The target was a DUF4288 domain-containing protein from Gammaproteobacteria: MSNLMAVLLNGIAQLEYDRHDDLPIFHVAYLRKMDKKMDGGITLGDEKIDNPDKDQRAKFVAATLYAAMKDDNLSLSQACTTWLAENLPELKQVKFNDTEGEVEIDLVFDEDYIKQQTVNFPGIDLNK

The starting design was an antibody Fv: VH: EVQLVQSGAEVKKPGESLRISCKGSGYIFNFNRISWVRQMPGKGLEWMGRINISSSSTNYSPSFQGHVTLSADKSISTAYLQWSSLKASDTAIYYCARGSLKLSSGFDSWGQGTLVTVSS VL: DIQMTQSPSSLSASVGDRVTITCRASQSIFYALNWYQQKPGKAPKLLIYAAKRLQSGVPSRFSGRLSGTDFTLTISSLQPEDFATYYCQQNGNTPWTFGQGTKVEIK

This is the structural model for those sequences.
């Protein structure tokens, strides 16, 4: 069983998180700030949620992660990835599929991430 | 194969325009984010900005915003750095560098550099 | 903007020495810190990405660590080919920024 959690965009791993790595105390503090901010409420879609539970927070953090990746905000992307991995210890993959102006977010708990090799194959890589 | 080949050295006068190029190999180039990095003589590295080749989306360092233009032609796997009006202080080596599809990978491929000399 | 304070600006060391170079970010960048080696007349080469991940083809004597906003590059046993200037670079938030560099001289 892999301890890796991965974040994928259209099938391409963007971030990997190894749960065996020590989590620095400074990052623990950052995650607590994220939770404190969410204590004040979140918005999922059009719905305001005043006292979000862990599942609602996970959806919000996953949406935030997607936006951060699209905005080249790597530090926020990593913070969100860390939050998801630490707060959802069974989470294996965060899959984003964006087509035609829509994004589908899939939190995968039952299928391990298989580490991707770096490859440059003509005609079979990354295009679709 | 991730090879970045830059256009040759340039000698220019202040006020002249210039466009230098960075050509990638293979189709994977079109999925890359290409950054431009300046190194003034005897100095360190400075990030100027980047372009997402597939979308032509750009992000500029404030120090270079309005002074340079980043562009790309994905049909020939080429990124460009352009000045409309060079200054003597633009004398430097300019590198293109690849940000790979992995968000966290850093600049794992670099062009050989293009020396631009602007003498007043 | 995120400032990267790199130290020392230069150092001299003997072959076999343990060398440590540090960078401090002015704010949290999580793991978004890279290390590059640049030899005279050459383009930079990526050594370490995501603060501690060794780039493919880089010798294992190079390692990276982080504590808060402090990042270190360590060369466990300096080799003659390690004469170079080393740069840290944050890619957590734009504008992406480099440290000023550390020139390592082999003595």
């Amino acid at each position: 069983m892999s301890n890796l959690m991965a974040v994928l965009l259209n099938g391409i791993a963007q971030l990997e998180y190894d749960r065996h790595d020590d989590l620095p105390i400074f990052h623990v503090a950052y995650l607590r700030k994220m939770d404190k901010k969410m204590d004040g409420g979140i918005t999922l879609g059009d719905e305001k949620i005043d006292n979000p539970d862990k599942d609602q927070r996970a959806k919000f953090v996953a949406a935030t992660l997607y936006a951060a990746m699209k905005d080249d905000n790597l530090s926020l992307s990593q913070a969100c990835t860390t939050w998801l991995a630490e707060n959802l210890p069974e989470l294996k993959q965060v899959k984003f599929n964006d087509t035609e102006g829509e994004v589908e977010i899939d939190l995968v708990f039952d299928e391990d991430y298989i580490k991707q090799q770096t490859v440059n194959f003509p005609g079979i890589d990354l295009n679709k | 194969e991730v090879q970045l080949v830059q256009s040759g050295a340039e000698v220019k006068k202040p006020g002249e325009s210039l466009r230098i190029s960075c050509k990638g190999s293979g189709y994977i180039f079109n999925f890359n984010r290409i950054s431009w990095v300046r190194q003034m003589p005897g100095k360190g590295l400075e990030w100027m900005g980047r372009i997402n080749i597939s979308s032509s989306s750009t992000n500029y360092s404030p120090s270079f915003q309005g002074h340079v233009t980043l562009s790309a032609d994905k049909s020939i796997s080429t990124a460009y750095l352009q000045w409309s009006s060079l200054k003597a202080s633009d004398t430097a080596i300019y590198y293109c560098a690849r940000g790979s599809l992995k968000l966290s990978s850093g600049f794992d491929s670099w062009g050989q550099g293009t020396l631009v000399t602007v003498s007043s | 903007d995120i400032q990267m304070t790199q130290s020392p600006s230069s150092l001299s060391a003997s072959v076999g020495d343990r060398v440590t170079i540090t960078c401090r970010a002015s704010q949290s960048i999580f793991y978004a810190l890279n290390w590059y080696q640049q030899k005279p007349g050459k383009a930079p080469k990526l050594l370490i990405y995501a603060a501690k991940r060794l780039q493919s083809g880089v010798p294992s004597r190079f390692s990276g660590r982080l504590s808060g906003t402090d990042f270190t590059l360590t060369i466990s046993s300096l080799q003659p080919e390690d004469f170079a200037t080393y740069y840290c670079q944050q890619n957590g938030n734009t504008p992406w920024t480099f440290g000023q560099g550390t020139k390592v001289e082999i003595k």

The site combined a helical face (Phe26, His27, Tyr30, Met69, Leu74, Ser75, Gln78, Ala79 and Thr82), a strand from Ile12 to Tyr17, and loop residues including Asp21, Asp72, Asn73 and Thr118 to Asn120. Antibody residues are marked VH or VL and numbered sequentially along each chain; unmarked residues belong to the target. The structures were modeled, and every statement about binding is a prediction from those models, not a measurement.

The first mutant, VH Arg33Gly, removed a CDR-H1 side chain that formed a salt bridge with Asp72. Predicted binding was essentially unchanged, and the starting design stayed in place. The glycine made no lasting contact, and the antibody settled into a somewhat different position. The bridge seemed dispensable, perhaps because VH Arg50 also paired with Asp72.

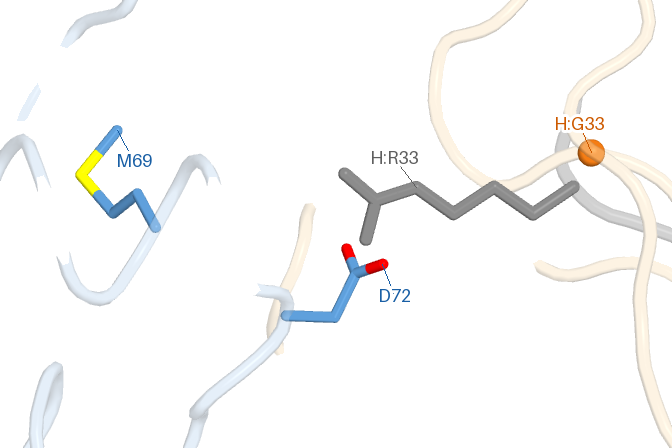
VH Arg33Gly near Met69 and Asp72, with the old side chain in gray, the new one in orange and target residues in blue. Here and below, any dashes link polar atoms that lie close in one sampled model; the description keeps to bonds found in a majority of the models.

VL Ala32Ile enlarged a CDR-L1 residue that rested against Leu74 and made a backbone hydrogen bond to Gln78. This mutant ranked lower. The isoleucine touched only Gln78, and the antibody moved, gaining VH contacts with Ile12 and Gln14 but losing others, including the backbone bond from VL Tyr31 to Gln78. A branched side chain probably kept the loop from sitting close to the helix.

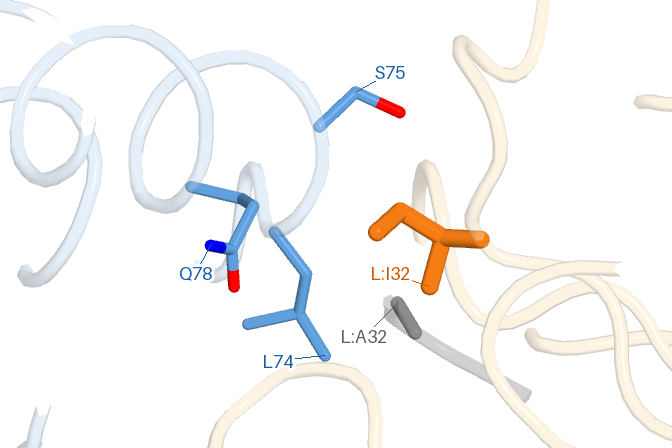
VL Ala32Ile beside Leu74, Ser75 and Gln78.

VL Gly92Glu put a charged side chain on a CDR-L3 glycine whose backbone hydrogen-bonded to the backbone of Leu74 and Ser75. The result was a large predicted loss, and the complex could no longer be modeled reliably. Such a close approach of main chains likely left little room for a side chain.

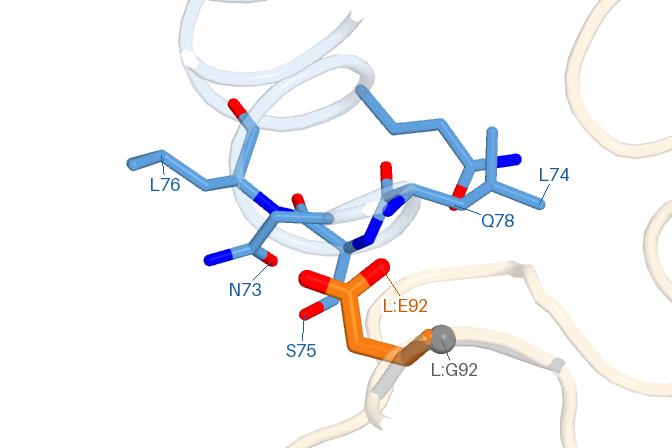
VL Gly92Glu overlaid on the earlier design's pose, next to Asn73, Leu74, Ser75 and Gln78.

VH Arg33Pro + Leu103Thr replaced the arginine paired with Asp72 and a CDR-H3 leucine that lay against Met69 and Leu74. The pair was predicted to weaken binding. The proline found no stable partner, the threonine hydrogen-bonded to the backbone of Gln14, and VH Lys102 came near the like charge of Lys115. Lost hydrophobic contact was a plausible cause, though a proline could also have distorted CDR-H1.

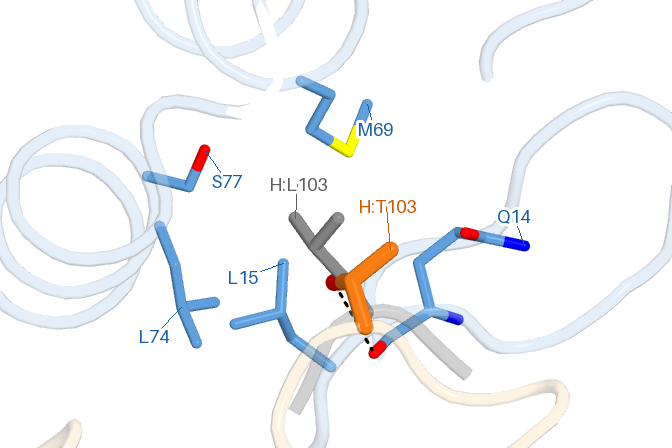
VH Leu103Thr with Gln14, Leu15, Met69 and Leu74.

VL Phe30Asn + Gly92Ser altered the same glycine along with a CDR-L1 phenylalanine nestled among His27, Tyr30, Gln78, Ala79 and Thr82. Predicted binding was much weaker, and no trustworthy arrangement of the complex emerged. Losing the ring and crowding the backbone contact could both have contributed.

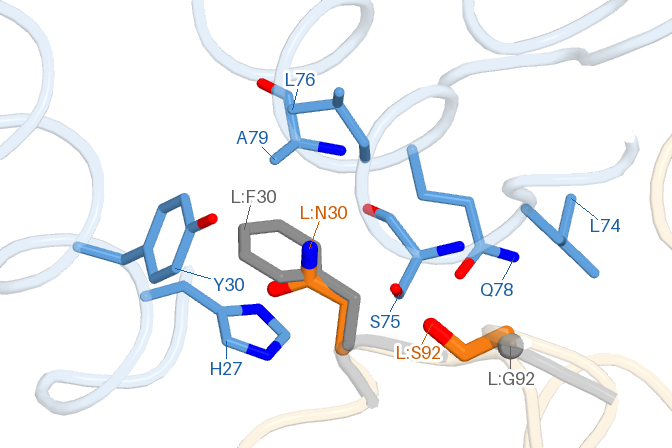
VL Phe30Asn + Gly92Ser superimposed on the earlier design's pose, with His27, Tyr30, Leu74, Ser75 and Gln78.

In VH Leu101Asn + VL Arg53His, the CDR-H3 leucine had made a backbone hydrogen bond to Gln14, while the CDR-L2 arginine only grazed Asp21. This mutant ranked higher and became the best design so far. The asparagine lay against Ile12 and hydrogen-bonded to the backbone of Ala13, while the histidine remained peripheral. VH Leu103 also reached Gln14 and VH Asn59 bonded to Asp72, although VH Lys102 approached Lys115. An amide suits exposed strand backbone, making the asparagine the likelier contributor, but neither change was tested alone.

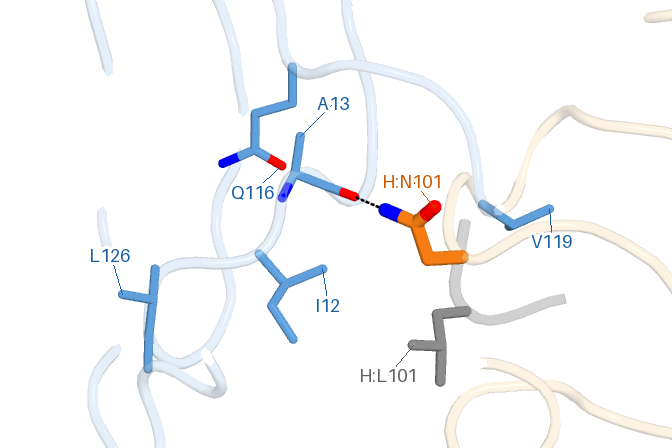
VH Leu101Asn beside Ile12 and Ala13.

VL Phe30Lys + Gly92Tyr exchanged the ring on the helical face for a flexible cation, and the glycine against Leu74 and Ser75 for a bulky aromatic. It ranked far lower, with no dependable model of the complex. The lysine was probably a poor substitute for a flat hydrophobic surface, and the tyrosine probably had nowhere to go.

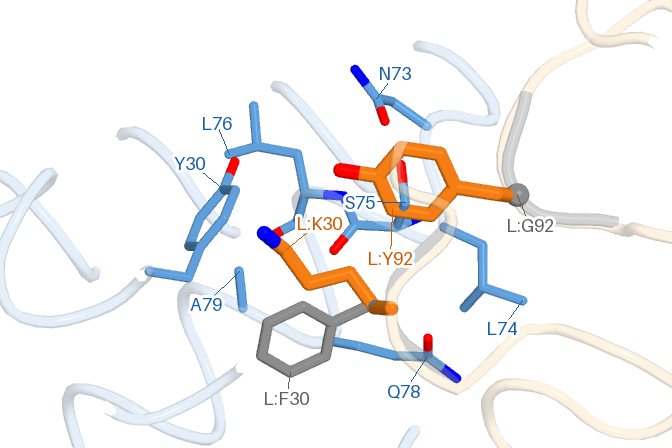
VL Phe30Lys + Gly92Tyr placed on the earlier design's pose, near Tyr30, Leu74, Ser75, Gln78 and Ala79.

VL Lys52Ser shortened a CDR-L2 residue that formed a salt bridge with Asp21. It gave a predicted gain and was carried forward. The serine made no persistent contact; elsewhere, the bond from VH Asn59 to Asp72 disappeared, as did the close approach of VH Lys102 to Lys115. Relief of that repulsion may have helped, but the contacts did not clearly explain the gain.

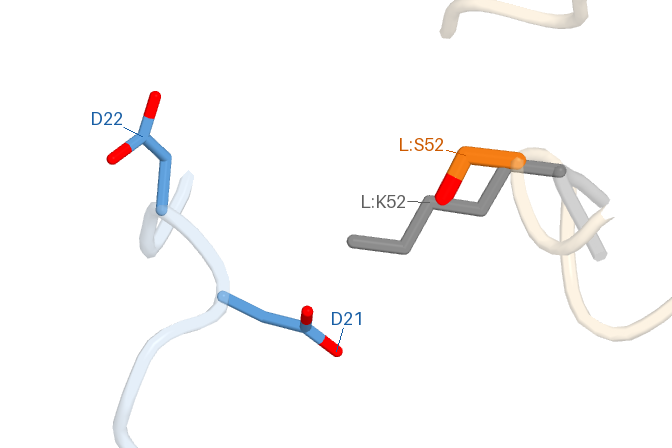
VL Lys52Ser near Asp21 and Asp22.

VH Lys102Leu + VL His53Lys replaced a CDR-H3 lysine that lay against Glu16 and paired with its charge, and a histidine that by then hydrogen-bonded to Asp21. Predicted binding was stronger, making this the best design so far. The leucine stretched along Ala13, Gln14, Leu15 and Glu16, and the new lysine formed a salt bridge with Asp21, while VH Arg33 let go of Asp72. Broader coverage of the strand and the new charge pair were both plausible benefits, and their shares could not be separated.

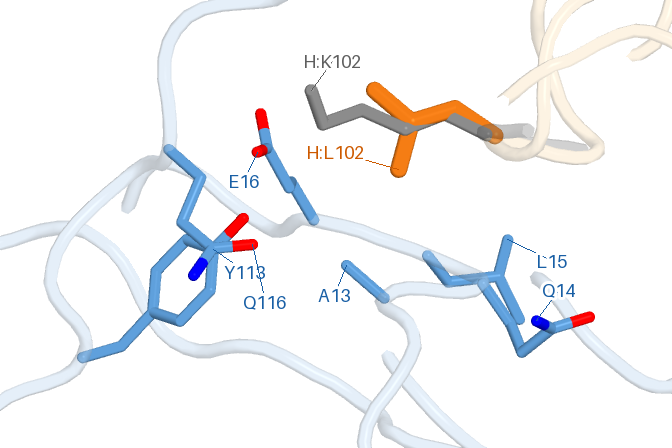
VH Lys102Leu along Ala13, Gln14, Leu15 and Glu16.

VH Asn101Ile + VL Phe30Trp changed the asparagine that met Ile12 and Ala13, and the phenylalanine seated among His27, Tyr30, Ser75, Gln78, Ala79 and Thr82. Together they were predicted to weaken binding greatly. The isoleucine still touched Ile12 but lost the hydrogen bond to Ala13. The tryptophan kept the old ring's neighbors, reached Leu31, and hydrogen-bonded to Thr82 and the backbone of Gln78, yet these additions brought no net benefit.

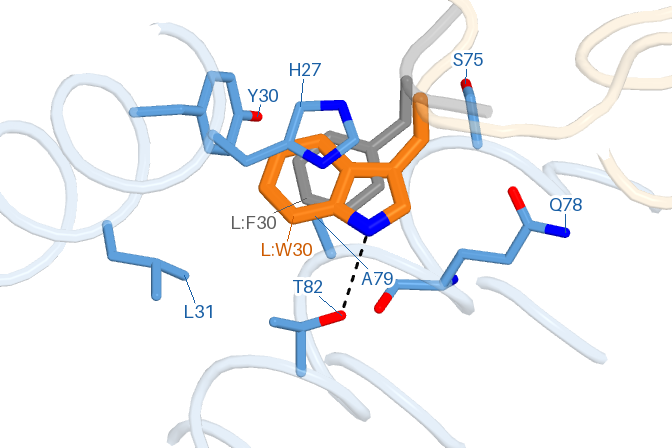
VL Phe30Trp among His27, Tyr30, Leu31, Gln78 and Thr82.

VL Phe30Trp was then made alone, enlarging the same ring on the helical face. It ranked lower, though by less than the double mutant. The indole again reached Leu31 and bonded to Thr82, so a shortage of contacts did not explain the loss; it may simply have fitted less comfortably. The comparison suggested that VH Asn101Ile had carried its own cost, probably through the missing bond to Ala13.

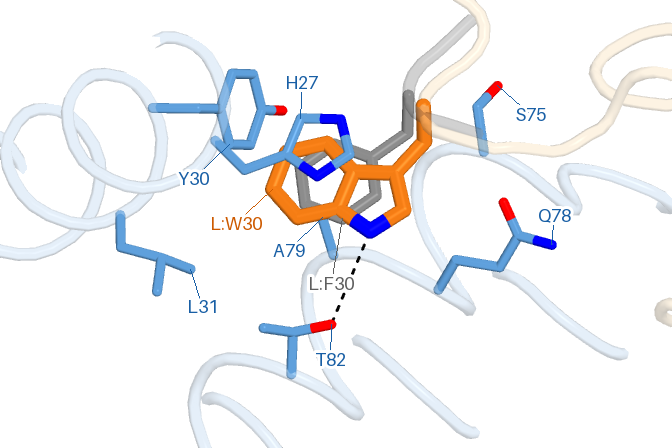
VL Phe30Trp with His27, Tyr30, Leu31, Ala79 and Thr82.

VH Phe29Met + VL Phe30Asn replaced a CDR-H1 ring that just brushed Thr118 and the CDR-L1 ring on the helices. A predicted loss followed. The methionine made contact with Thr118 and Val119. The asparagine hydrogen-bonded to His27 and the backbone of Ser75 but no longer reached Tyr30, Ala79 or Thr82, and VL Asn93 lost its bond to Ser75. The new polar contacts probably could not make up for the surface the ring had covered.

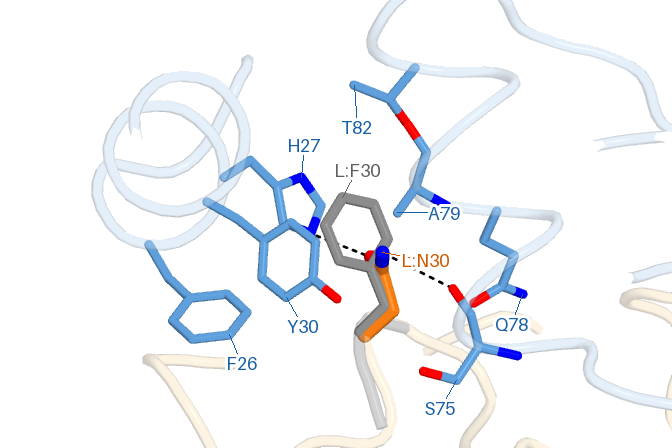
VL Phe30Asn near His27, Tyr30, Ser75, Gln78 and Thr82.

VL Phe30Asn + Gly92Asp combined the same ring replacement with an acid at the glycine bonded to Leu74 and Ser75. Here predicted binding was far weaker. Both new residues hydrogen-bonded to Ser75, and the aspartate kept a backbone bond to Leu74, but the antibody was displaced, and VL Tyr31 and VH Ser104 lost their bonds to Gln78. Since the preceding mutant shared the asparagine and suffered less, the aspartate likely added to the loss, although the VH change differed too.

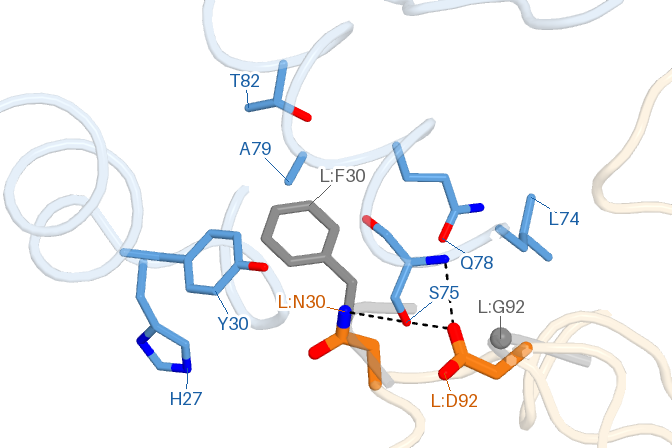
VL Phe30Asn + Gly92Asp with His27, Tyr30, Leu74, Ser75 and Gln78.

VL Tyr31Asn removed a CDR-L1 ring that leaned on His27 and Gln78, at a residue that also made a backbone hydrogen bond to Gln78. The change was predicted to weaken binding. The asparagine bonded to Gln78 but left His27, and both VL Ala32 and VH Ser104 lost their bonds to Gln78. The ring seemed to help hold this whole network in place.

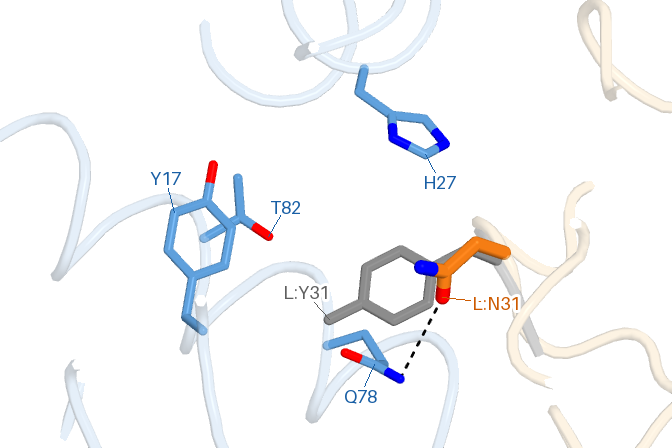
VL Tyr31Asn beside His27 and Gln78.

VH Tyr27Met + VL Phe30Tyr replaced a CDR-H1 tyrosine lying across Thr118, Val119 and Asn120, and added a hydroxyl to the ring on the helical face. The pair ranked lower. The methionine did not stay on the target. The new tyrosine kept most of its predecessor's contacts, touched Phe26 and hydrogen-bonded to His27, and VH Arg33 regained Asp72. The lost loop contact was a likely cost, but the hydroxyl could not be ruled out.

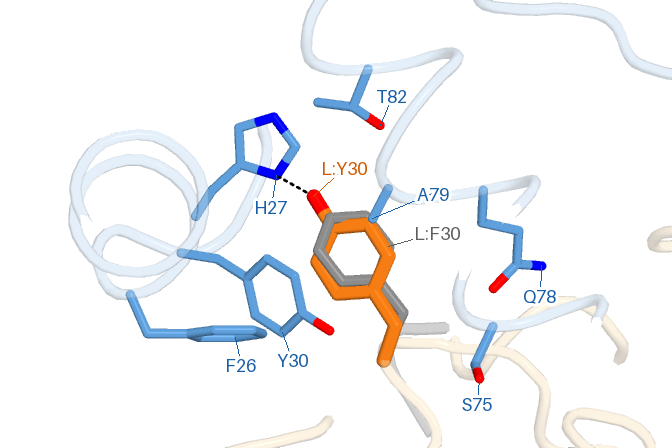
VL Phe30Tyr among Phe26, His27, Tyr30, Gln78 and Thr82.

VL Ile29Thr + Ala32Phe changed an isoleucine at the fringe of Ser75 and Gln78, and the alanine set against Leu74 and Gln78. This produced a large predicted loss. The threonine stayed marginal, and the phenylalanine contacted Leu74, Ser75 and Gln78, but its backbone bond to Gln78 was gone, as were the bonds from VL Tyr31 and VH Ser104. As with isoleucine at this position, bulk probably pried the loop from the helix, though the threonine may have contributed.

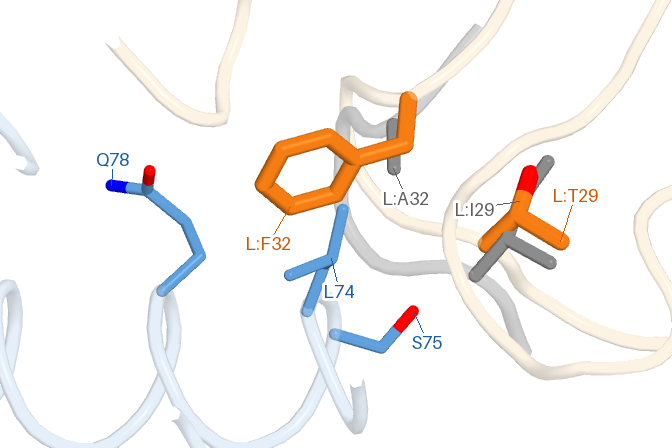
VL Ile29Thr + Ala32Phe next to Leu74, Ser75 and Gln78.

The best design overall carried VH Leu101Asn + Lys102Leu and VL Lys52Ser + Arg53Lys. It ranked far higher than the start, and its interface was modeled with confidence.

Its sequence was: VH: EVQLVQSGAEVKKPGESLRISCKGSGYIFNFNRISWVRQMPGKGLEWMGRINISSSSTNYSPSFQGHVTLSADKSISTAYLQWSSLKASDTAIYYCARGSNLLSSGFDSWGQGTLVTVSS VL: DIQMTQSPSSLSASVGDRVTITCRASQSIFYALNWYQQKPGKAPKLLIYAASKLQSGVPSRFSGRLSGTDFTLTISSLQPEDFATYYCQQNGNTPWTFGQGTKVEIK

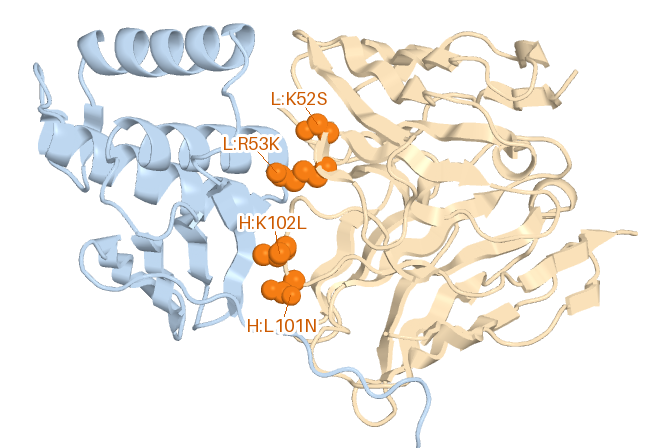
The whole final complex, with the target in pale blue, the antibody in pale orange and the side chains that differ from the start as orange spheres.

Against this target, the predictions favored a close fit to the helical face. That meant phenylalanine at VL 30, tyrosine at VL 31 and a small alanine at VL 32, preserving the backbone bonds to Gln78, with VH Ser104 also bonding there. They favored glycine at VL 92 against Leu74 and Ser75, beside VL Asn93 on Asn73 and Ser75; every mutant with a side chain in place of that glycine ranked far lower. Along the strand, the preferred combination was asparagine at VH 101 for the Ala13 backbone and leucines at VH 102 and 103, while VH Tyr27 covered Thr118 to Asn120.

Charge pairs were less dependable guides. The best design paired VH Arg50 with Asp72 and VL Lys53 with Asp21, but did without the bridges from VH Arg33, VH Lys102 and VL Lys52. The predictions argued against adding bulk at VL 32 or 92, trading the CDR-L1 rings for polar side chains, or enlarging VL Phe30 for the sake of extra contacts.